Researcher: The target is a PqqD family protein from Thermaceae: MYRAAKGLIETDLGEEMVLLNPLNSQMYSLNRTGRIVWQNLADPRRAEQELTRSYGLAPGQAEADIQRVLEQLLSRNLIEDV

The starting antibody Fv is: VH: EVQLQESGPGLVKPSETLSLTCTVSGDLRGLYFWNWIRQPPGRALEWMGYIRSSGGTSYSLSLRSRITISRDTSKNQYSLRLSSVTAADTAMYYCALMRYTSRAPDYWGQGTTVTVSS VL: DIVLTQSPSSLSASVGDRVTITCRASESLFSNNLNFLHWFQQKPGKAPKLLIYLASRLQSGVPSRFSGSGSGTDFTLTISSLQPEDFATYYCQQSVDGTVTFGQGTKLEIK

Co-folded model of the target and the binder:
């Protein structure tokens, strides 16, 4: 289970989302897939369901995309693995 | 709370197939790699393989020709089949779940002993 | 397969000692700005317990006397003040590329 790091500033731009970490002034842009993963951190299975339904992705590709997004978020300390 | 429990025969004859099931109970949120890991008596842990939620598998090189891991997506269960067993396959067998990001097994069953003997 | 070599294979130490165990990988475990190296404690007759994941991150519920460090191919588990309950075998494990391997283990005995 994952949750957003505390203190992030989120700006939802519709097609993408921007996260700002005010402690280090870094900004991160999330595309539509990244938004879907971000909105479903508590249960990534819901992100997989939305990606397969909305984009017609094969289950393996949706899992790979989610895994890649979560790894990027974790490596930048934008999420916690709780 | 998520809990894992291994089940299956504790004794298997040489040349036959070892077959185990892992039952997962509780609300498993997220995506996981579904692993089998074994430990011969007094020896180190040996990863055998995993299956992904999508059904893709990865197996250790030494076992690849003899192992099959499968999952019933309608149940919280997955299984291990290891063919052509010998005494070297005598071990404690664990099922374990590994999160997609950390890739560290953080849910483990209590283990089940399988002895390969005539 | 990536080989993990732990050192030492066994050691004896007293309660209160600082204990250091190393793990060396035959290939780099660094990918996507993460080190895919993890540490486990196993007591006789019990399943392994995750202590440290991604080289240095403390698992929930694990005492803070356990810490991990290292990057790439060289990693260290440290117990800052050994307690009687820390008698166990310790394993490192890698998962960088879709396969998993474990080190051979380090048996820690309390004098």
């Amino acid at each position: 289970m994952y949750r957003a790091a505390k203190g992030l500033i989120e700006t939802d731009l519709g097609e993408e989302m921007v996260l700002l970490n005010p402690l280090n002034s870094q900004m991160y842009s999330l595309n539509r897939t990244g938004r879907i993963v971000w909105q479903n951190l508590a249960d990534p299975r819901r992100a997989e369901q939305e990606l397969t339904r909305s984009y017609g992705l094969a289950p393996g590709q949706a899992e790979a995309d989610i895994q890649r997004v979560l790894e990027q978020l974790l490596s930048r300390n934008l999420i916690e693995d709780v | 709370e998520v809990q894992l429990q291994e089940s299956g025969p504790g004794l298997v004859k040489p040349s036959e197939t070892l077959s185990l099931t892992c039952t997962v109970s509780g609300d498993l949120r997220g995506l996981y790699f579904w692993n089998w890991i074994r430990q011969p008596p007094g020896r180190a842990l040996e990863w055998m393989g995993y299956i992904r939620s999508s059904g893709g598998t990865s197996y250790s090189l030494s076992l690849r020709s003899r192992i099959t891991i499968s999952r019933d997506t309608s149940k919280n269960q997955y299984s291990l089949r290891l063919s052509s067993v010998t005494a070297a396959d005598t071990a404690m067998y664990y099922c374990a779940l590994m999160r997609y990001t950390s890739r560290a097994p953080d849910y483990w069953g209590q283990g089940t002993t399988v002895t390969v003997s005539s | 397969d990536i080989v993990l070599t732990q050192s030492p294979s066994s050691l004896s130490a007293s309660v209160g000692d600082r204990v250091t165990i190393t793990c060396r990988a035959s290939e780099s475990l660094f990918s996507n700005n993460l080190n895919f190296l993890h540490w486990f404690q196993q007591k006789p007759g019990k399943a392994p317990k995750l202590l440290i994941y991604l080289a240095s991150r403390l698992q929930s519920g694990v005492p803070s006397r356990f810490s991990g460090s290292g990057s790439g191919t060289d990693f260290t588990l440290t117990i800052s003040s050994l307690q009687p309950e820390d008698f166990a075998t310790y394993y490192c494990q890698q998962s960088v590329d879709g396969t998993v391997t474990f080190g051979q283990g380090t048996k820690l005995e309390i004098k």

Modeller: The structures and binding outcomes here are all computed, not measured.

Researcher: Numbering sequentially along the heavy (HC) and light (LC) chains, what does HC S54->W do?

Modeller: Predicted affinity decreases sharply. This CDR-H2 serine rests against target P59 and hydrogen-bonds to E63 through both side chain and backbone. Tryptophan, probably too bulky here, leaves the model without a reliable arrangement.

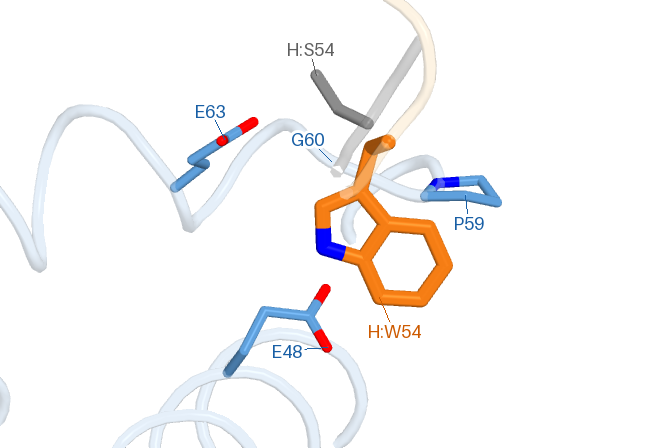
HC S54->W near target P59 and E63, with the old side chain gray, the new one orange and target residues blue. These views use one predicted model apiece and draw its polar contacts as dashes; some don't hold up in repeat predictions, and the text doesn't count them.

Researcher: What about HC G30->Q + LC F36->H?

Modeller: This variant is predicted to bind better and becomes the incumbent. In CDR-H1, glutamine trades glycine's backbone hydrogen bond to target D43 for packing against P44. LC position 36 only grazes target E71 either way. The pair alone cannot show which substitution helps.

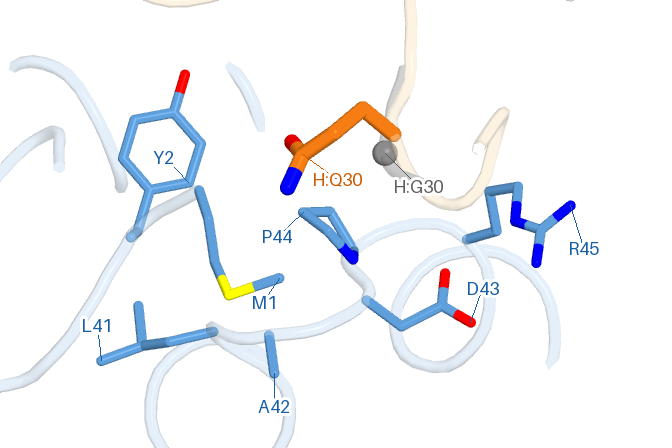
HC G30->Q beside target D43, P44 and R45.

Researcher: And HC L31->I?

Modeller: It is much less likely to bind, by the model. Leucine nestles against target P44, R45 and I66, while isoleucine keeps only P44. Branching nearer the backbone apparently fits this patch poorly.

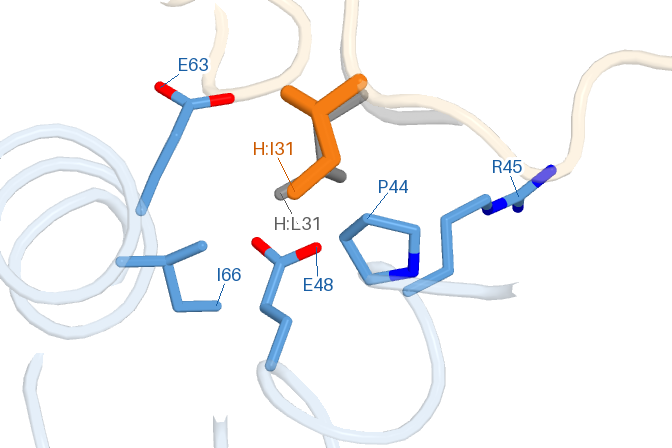
HC L31->I with target P44, R45 and I66.

Researcher: How does HC T101->R + LC R57->P fare?

Modeller: Predicted affinity is far lower, and no dependable complex emerges. The CDR-H3 threonine hydrogen-bonds to target Y2 and contacts L70 and L74, while the CDR-L2 arginine holds target L74. A long, charged residue may crowd that hydrophobic surface, and proline cannot donate a hydrogen bond. Either could be responsible.

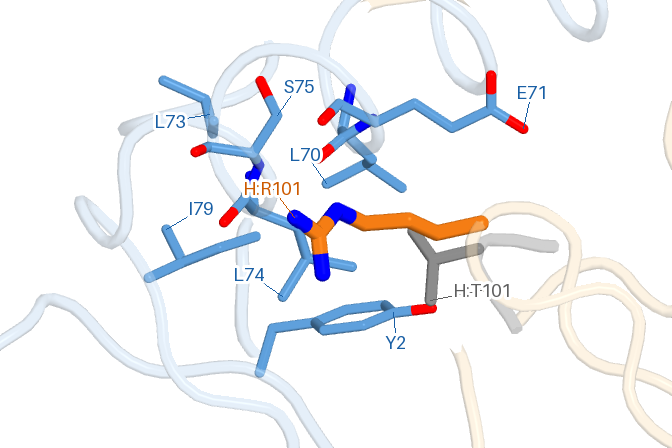
HC T101->R, overlaid on the earlier design's pose, near target Y2, L70 and L74.

Researcher: What happens with LC N32->R?

Modeller: Predicted affinity is essentially unchanged, so the incumbent stays. This CDR-L1 asparagine hydrogen-bonds to target E71 and the R68 backbone. Arginine forms a salt bridge with E71, but HC R103 loses its own, so one bridge seems simply to replace another.

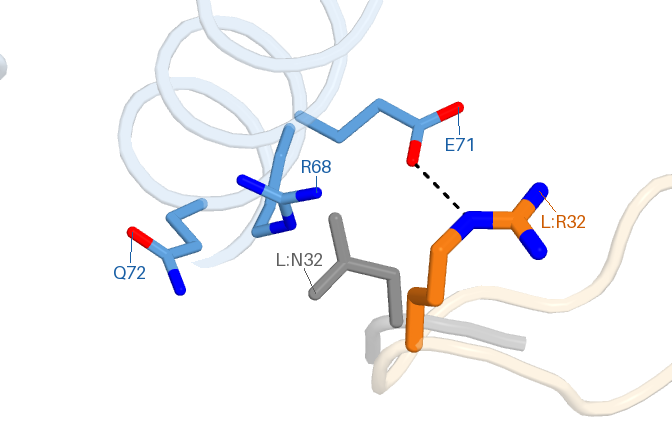
LC N32->R beside target R68 and E71.

Researcher: And HC R52->A?

Modeller: It is predicted to bind about as well, and arginine is kept. Alanine gives up a CDR-H2 salt bridge to target E63, while HC R99 gains a hydrogen bond to the target V82 backbone. The bridge appears dispensable, perhaps because neighbours also engage E63.

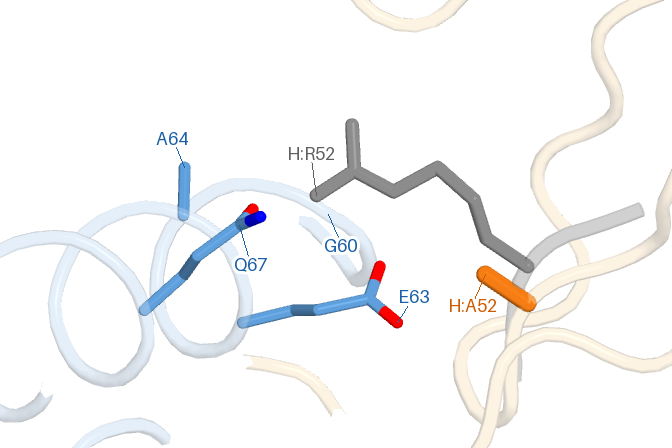
HC R52->A near target E63 and Q67.

Researcher: What about the adjacent HC S53->N?

Modeller: Predicted affinity increases, giving a new incumbent. Serine hardly reaches target E63, whereas asparagine hydrogen-bonds to it through the backbone. The benefit may therefore come from how the loop sits.

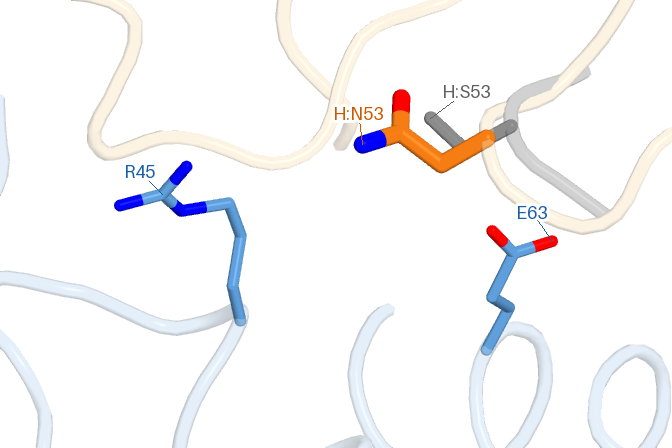
HC S53->N with target R45 and E63.

Researcher: What does reverting HC Q30->G do?

Modeller: The variant is predicted to bind worse. Glycine recovers the backbone bond to target D43 but loses packing against Y2 and P44. In this setting, glutamine's packing seems worth more.

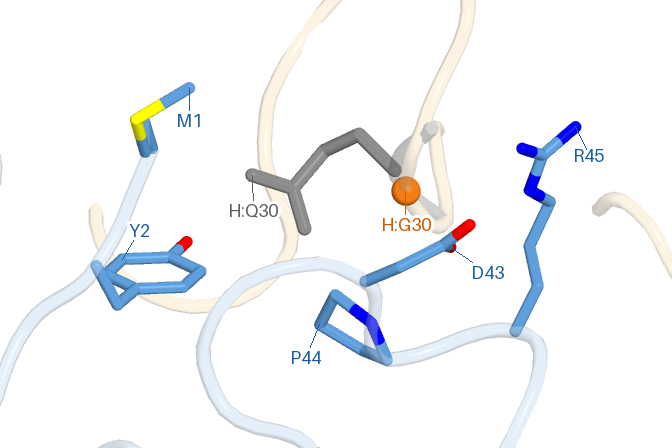
HC Q30->G near target Y2, D43 and P44.

Researcher: How about HC R99->I + LC N32->E + LC L34->M + LC Y53->E?

Modeller: Predicted affinity is lower. Isoleucine removes CDR-H3's salt bridge to target D81. LC E32 sits near target E71, and the framework's LC E53 near target D81, both pairing like charges. Methionine adds contact with target L74. Repulsion and the missing bridge are plausible causes, though neither is isolated.

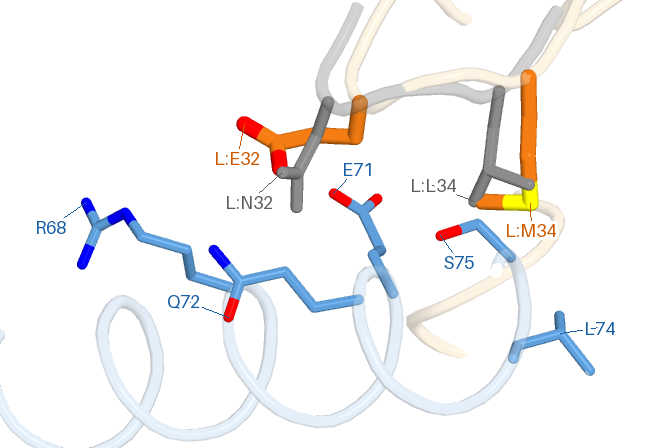
LC N32->E + LC L34->M with target E71, L74 and S75.

Researcher: And HC R103->H + LC N32->Y?

Modeller: By the model, binding is far less likely. Histidine swaps the salt bridge to target E71 for a hydrogen bond to Q67. Tyrosine lies against target R68, dropping asparagine's bonds to R68 and E71. Removing both polar partners of E71 at once is probably the trouble.

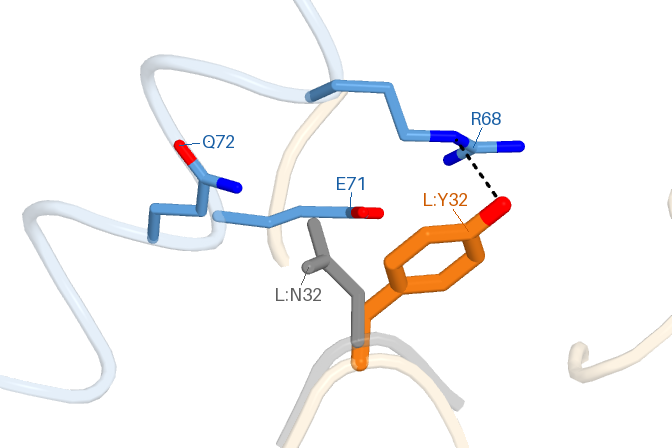
LC N32->Y beside target R68 and E71.

Researcher: What does HC R29->Y give?

Modeller: Predicted affinity decreases. Arginine lies along target D43 and R45, while tyrosine makes only a backbone hydrogen bond to R45. HC T101 also loses its backbone bond to target Y2. A flexible, positive chain may suit the acidic D43 better than a ring.

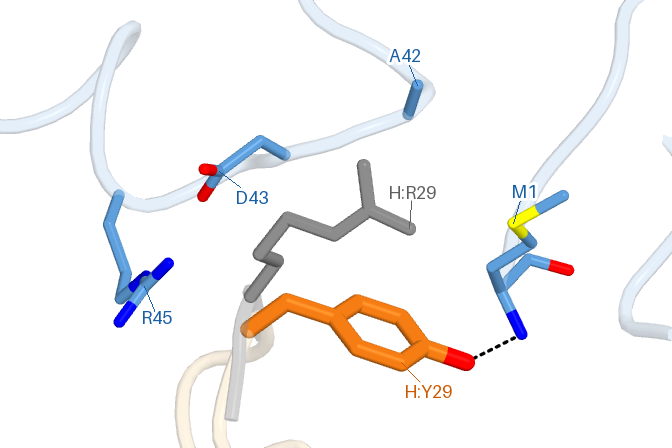
HC R29->Y near target D43 and R45.

Researcher: What about HC L28->D + HC S54->Y + HC Y100->K + LC R57->Y?

Modeller: This one is predicted to bind far worse, with no trustworthy placement. The original residues engage target R45, P59, E63, Q67 and L74, so much of the interface is disturbed together. Tyrosine at HC 54 recalls the bulky tryptophan, but blame cannot be assigned.

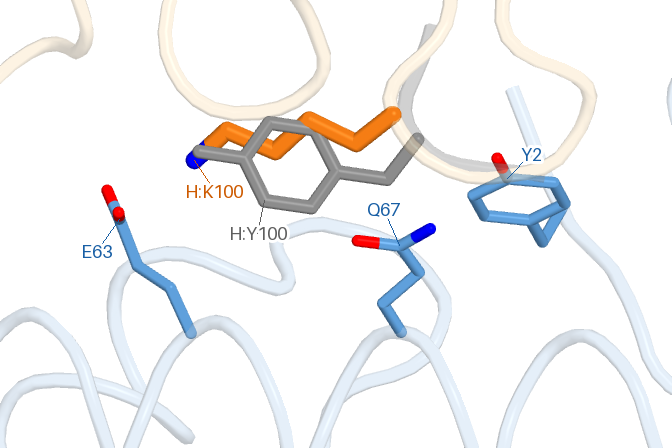
HC Y100->K, overlaid on the earlier design's pose, near target Y2, E63 and Q67.

Researcher: And HC R29->K + HC Q30->G + HC R99->K + HC T101->S?

Modeller: It is less likely to bind, by the model. HC K99 preserves the bridge to target D81, but HC K29 loses target R45, and serine loses target L74 and D81. Glycine again exchanges packing for the backbone bond to target D43, which alone lowered predicted affinity in this incumbent.

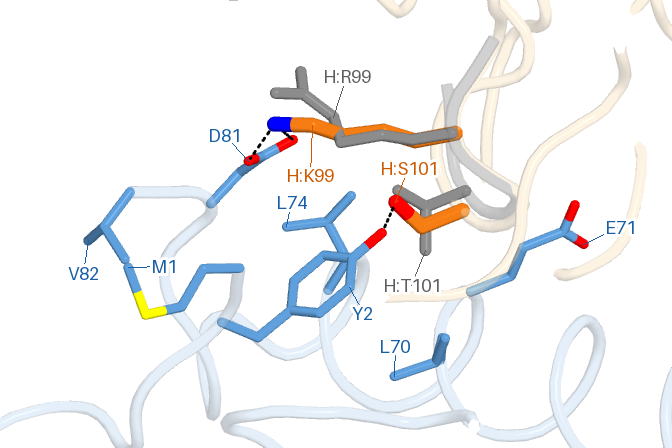
HC T101->S + HC R99->K with target Y2, L70, L74 and D81.

Researcher: How does HC R29->K + HC S54->D do?

Modeller: Predicted affinity is lower. Lysine retains the contacts with target D43 and R45. Aspartate adds a hydrogen bond to the target G60 backbone, but replaces serine's side-chain bond to E63 with a nearby like charge. That repulsion is the likelier cause.

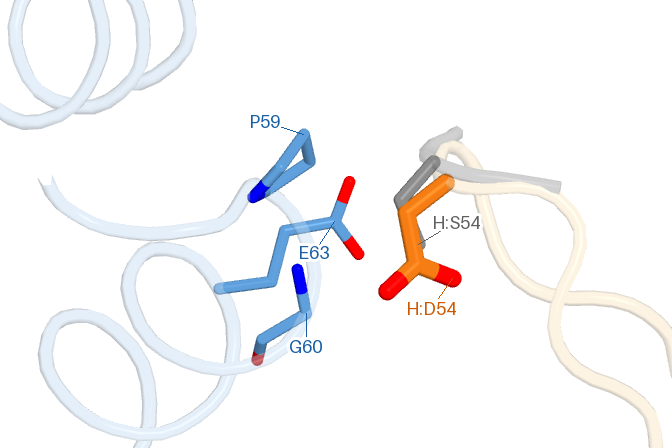
HC S54->D beside target P59, G60 and E63.

Researcher: What about HC T101->G?

Modeller: The variant is predicted to bind better and takes over as incumbent. Threonine's contacts with target Y2, L70, L74 and D81 go, and glycine's backbone bonds to Q67. The flanking HC Y100 and S102 gain backbone bonds to target Y2. Glycine's flexibility presumably lets CDR-H3 settle differently.

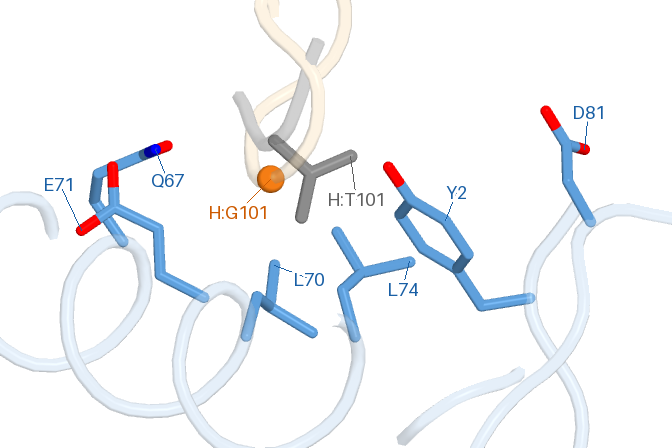
HC T101->G among target Y2, Q67, L70 and L74.

Researcher: And HC R29->K + HC Q30->G + HC M98->G + HC Y100->M?

Modeller: Predicted affinity is higher, and all four are carried forward. Methionine loses tyrosine's hydrogen bond to target E63 but keeps its other contacts and reaches the hydrophobic L70. Lysine still touches target D43, HC G30 bonds to it again, and HC 98 makes no lasting contact either way. No substitution can take sole credit, but glycine at HC 30, unfavorable alone earlier, is tolerated here.

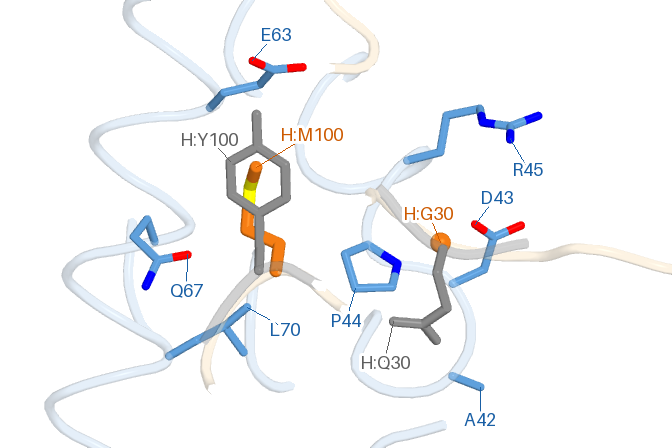
HC Y100->M + HC Q30->G with target D43, P44, E63, Q67 and L70.

Researcher: Which design is best overall?

Modeller: That last variant, predicted to bind far better than the start. It carries HC R29->K + HC S53->N + HC M98->G + HC Y100->M + HC T101->G + LC F36->H.

Its sequence is: VH: EVQLQESGPGLVKPSETLSLTCTVSGDLKGLYFWNWIRQPPGRALEWMGYIRNSGGTSYSLSLRSRITISRDTSKNQYSLRLSSVTAADTAMYYCALGRMGSRAPDYWGQGTTVTVSS VL: DIVLTQSPSSLSASVGDRVTITCRASESLFSNNLNHLHWFQQKPGKAPKLLIYLASRLQSGVPSRFSGSGSGTDFTLTISSLQPEDFATYYCQQSVDGTVTFGQGTKLEIK

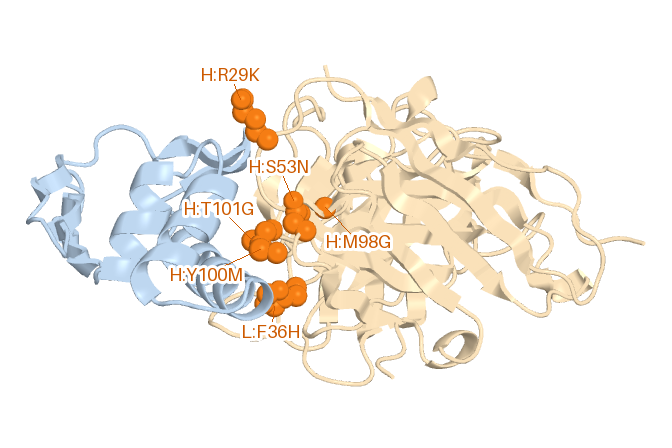
The final complex, with the target pale blue, the binder pale orange and side chains that differ from the start as orange spheres.

Researcher: What does this target want from a binder?

Modeller: The predictions favor polar or positive partners for its acidic residues: HC N53 and a small HC S54 at target E63, HC R103 and LC N32 at target E71, and a basic HC 99 at target D81. They favor leucine at HC 31 against target P44, R45 and I66, and glycine at HC 101, with the surrounding backbone bonding to target Y2 and Q67. In the best design, hydrophobic HC M100 and LC L34 cover target L70 and L74.

They disfavor bulk at HC 54, isoleucine at HC 31 and tyrosine at HC 29. Judging from combined substitutions, it also seems best to avoid placing acids beside the target's acids or stripping E71 of both its polar partners.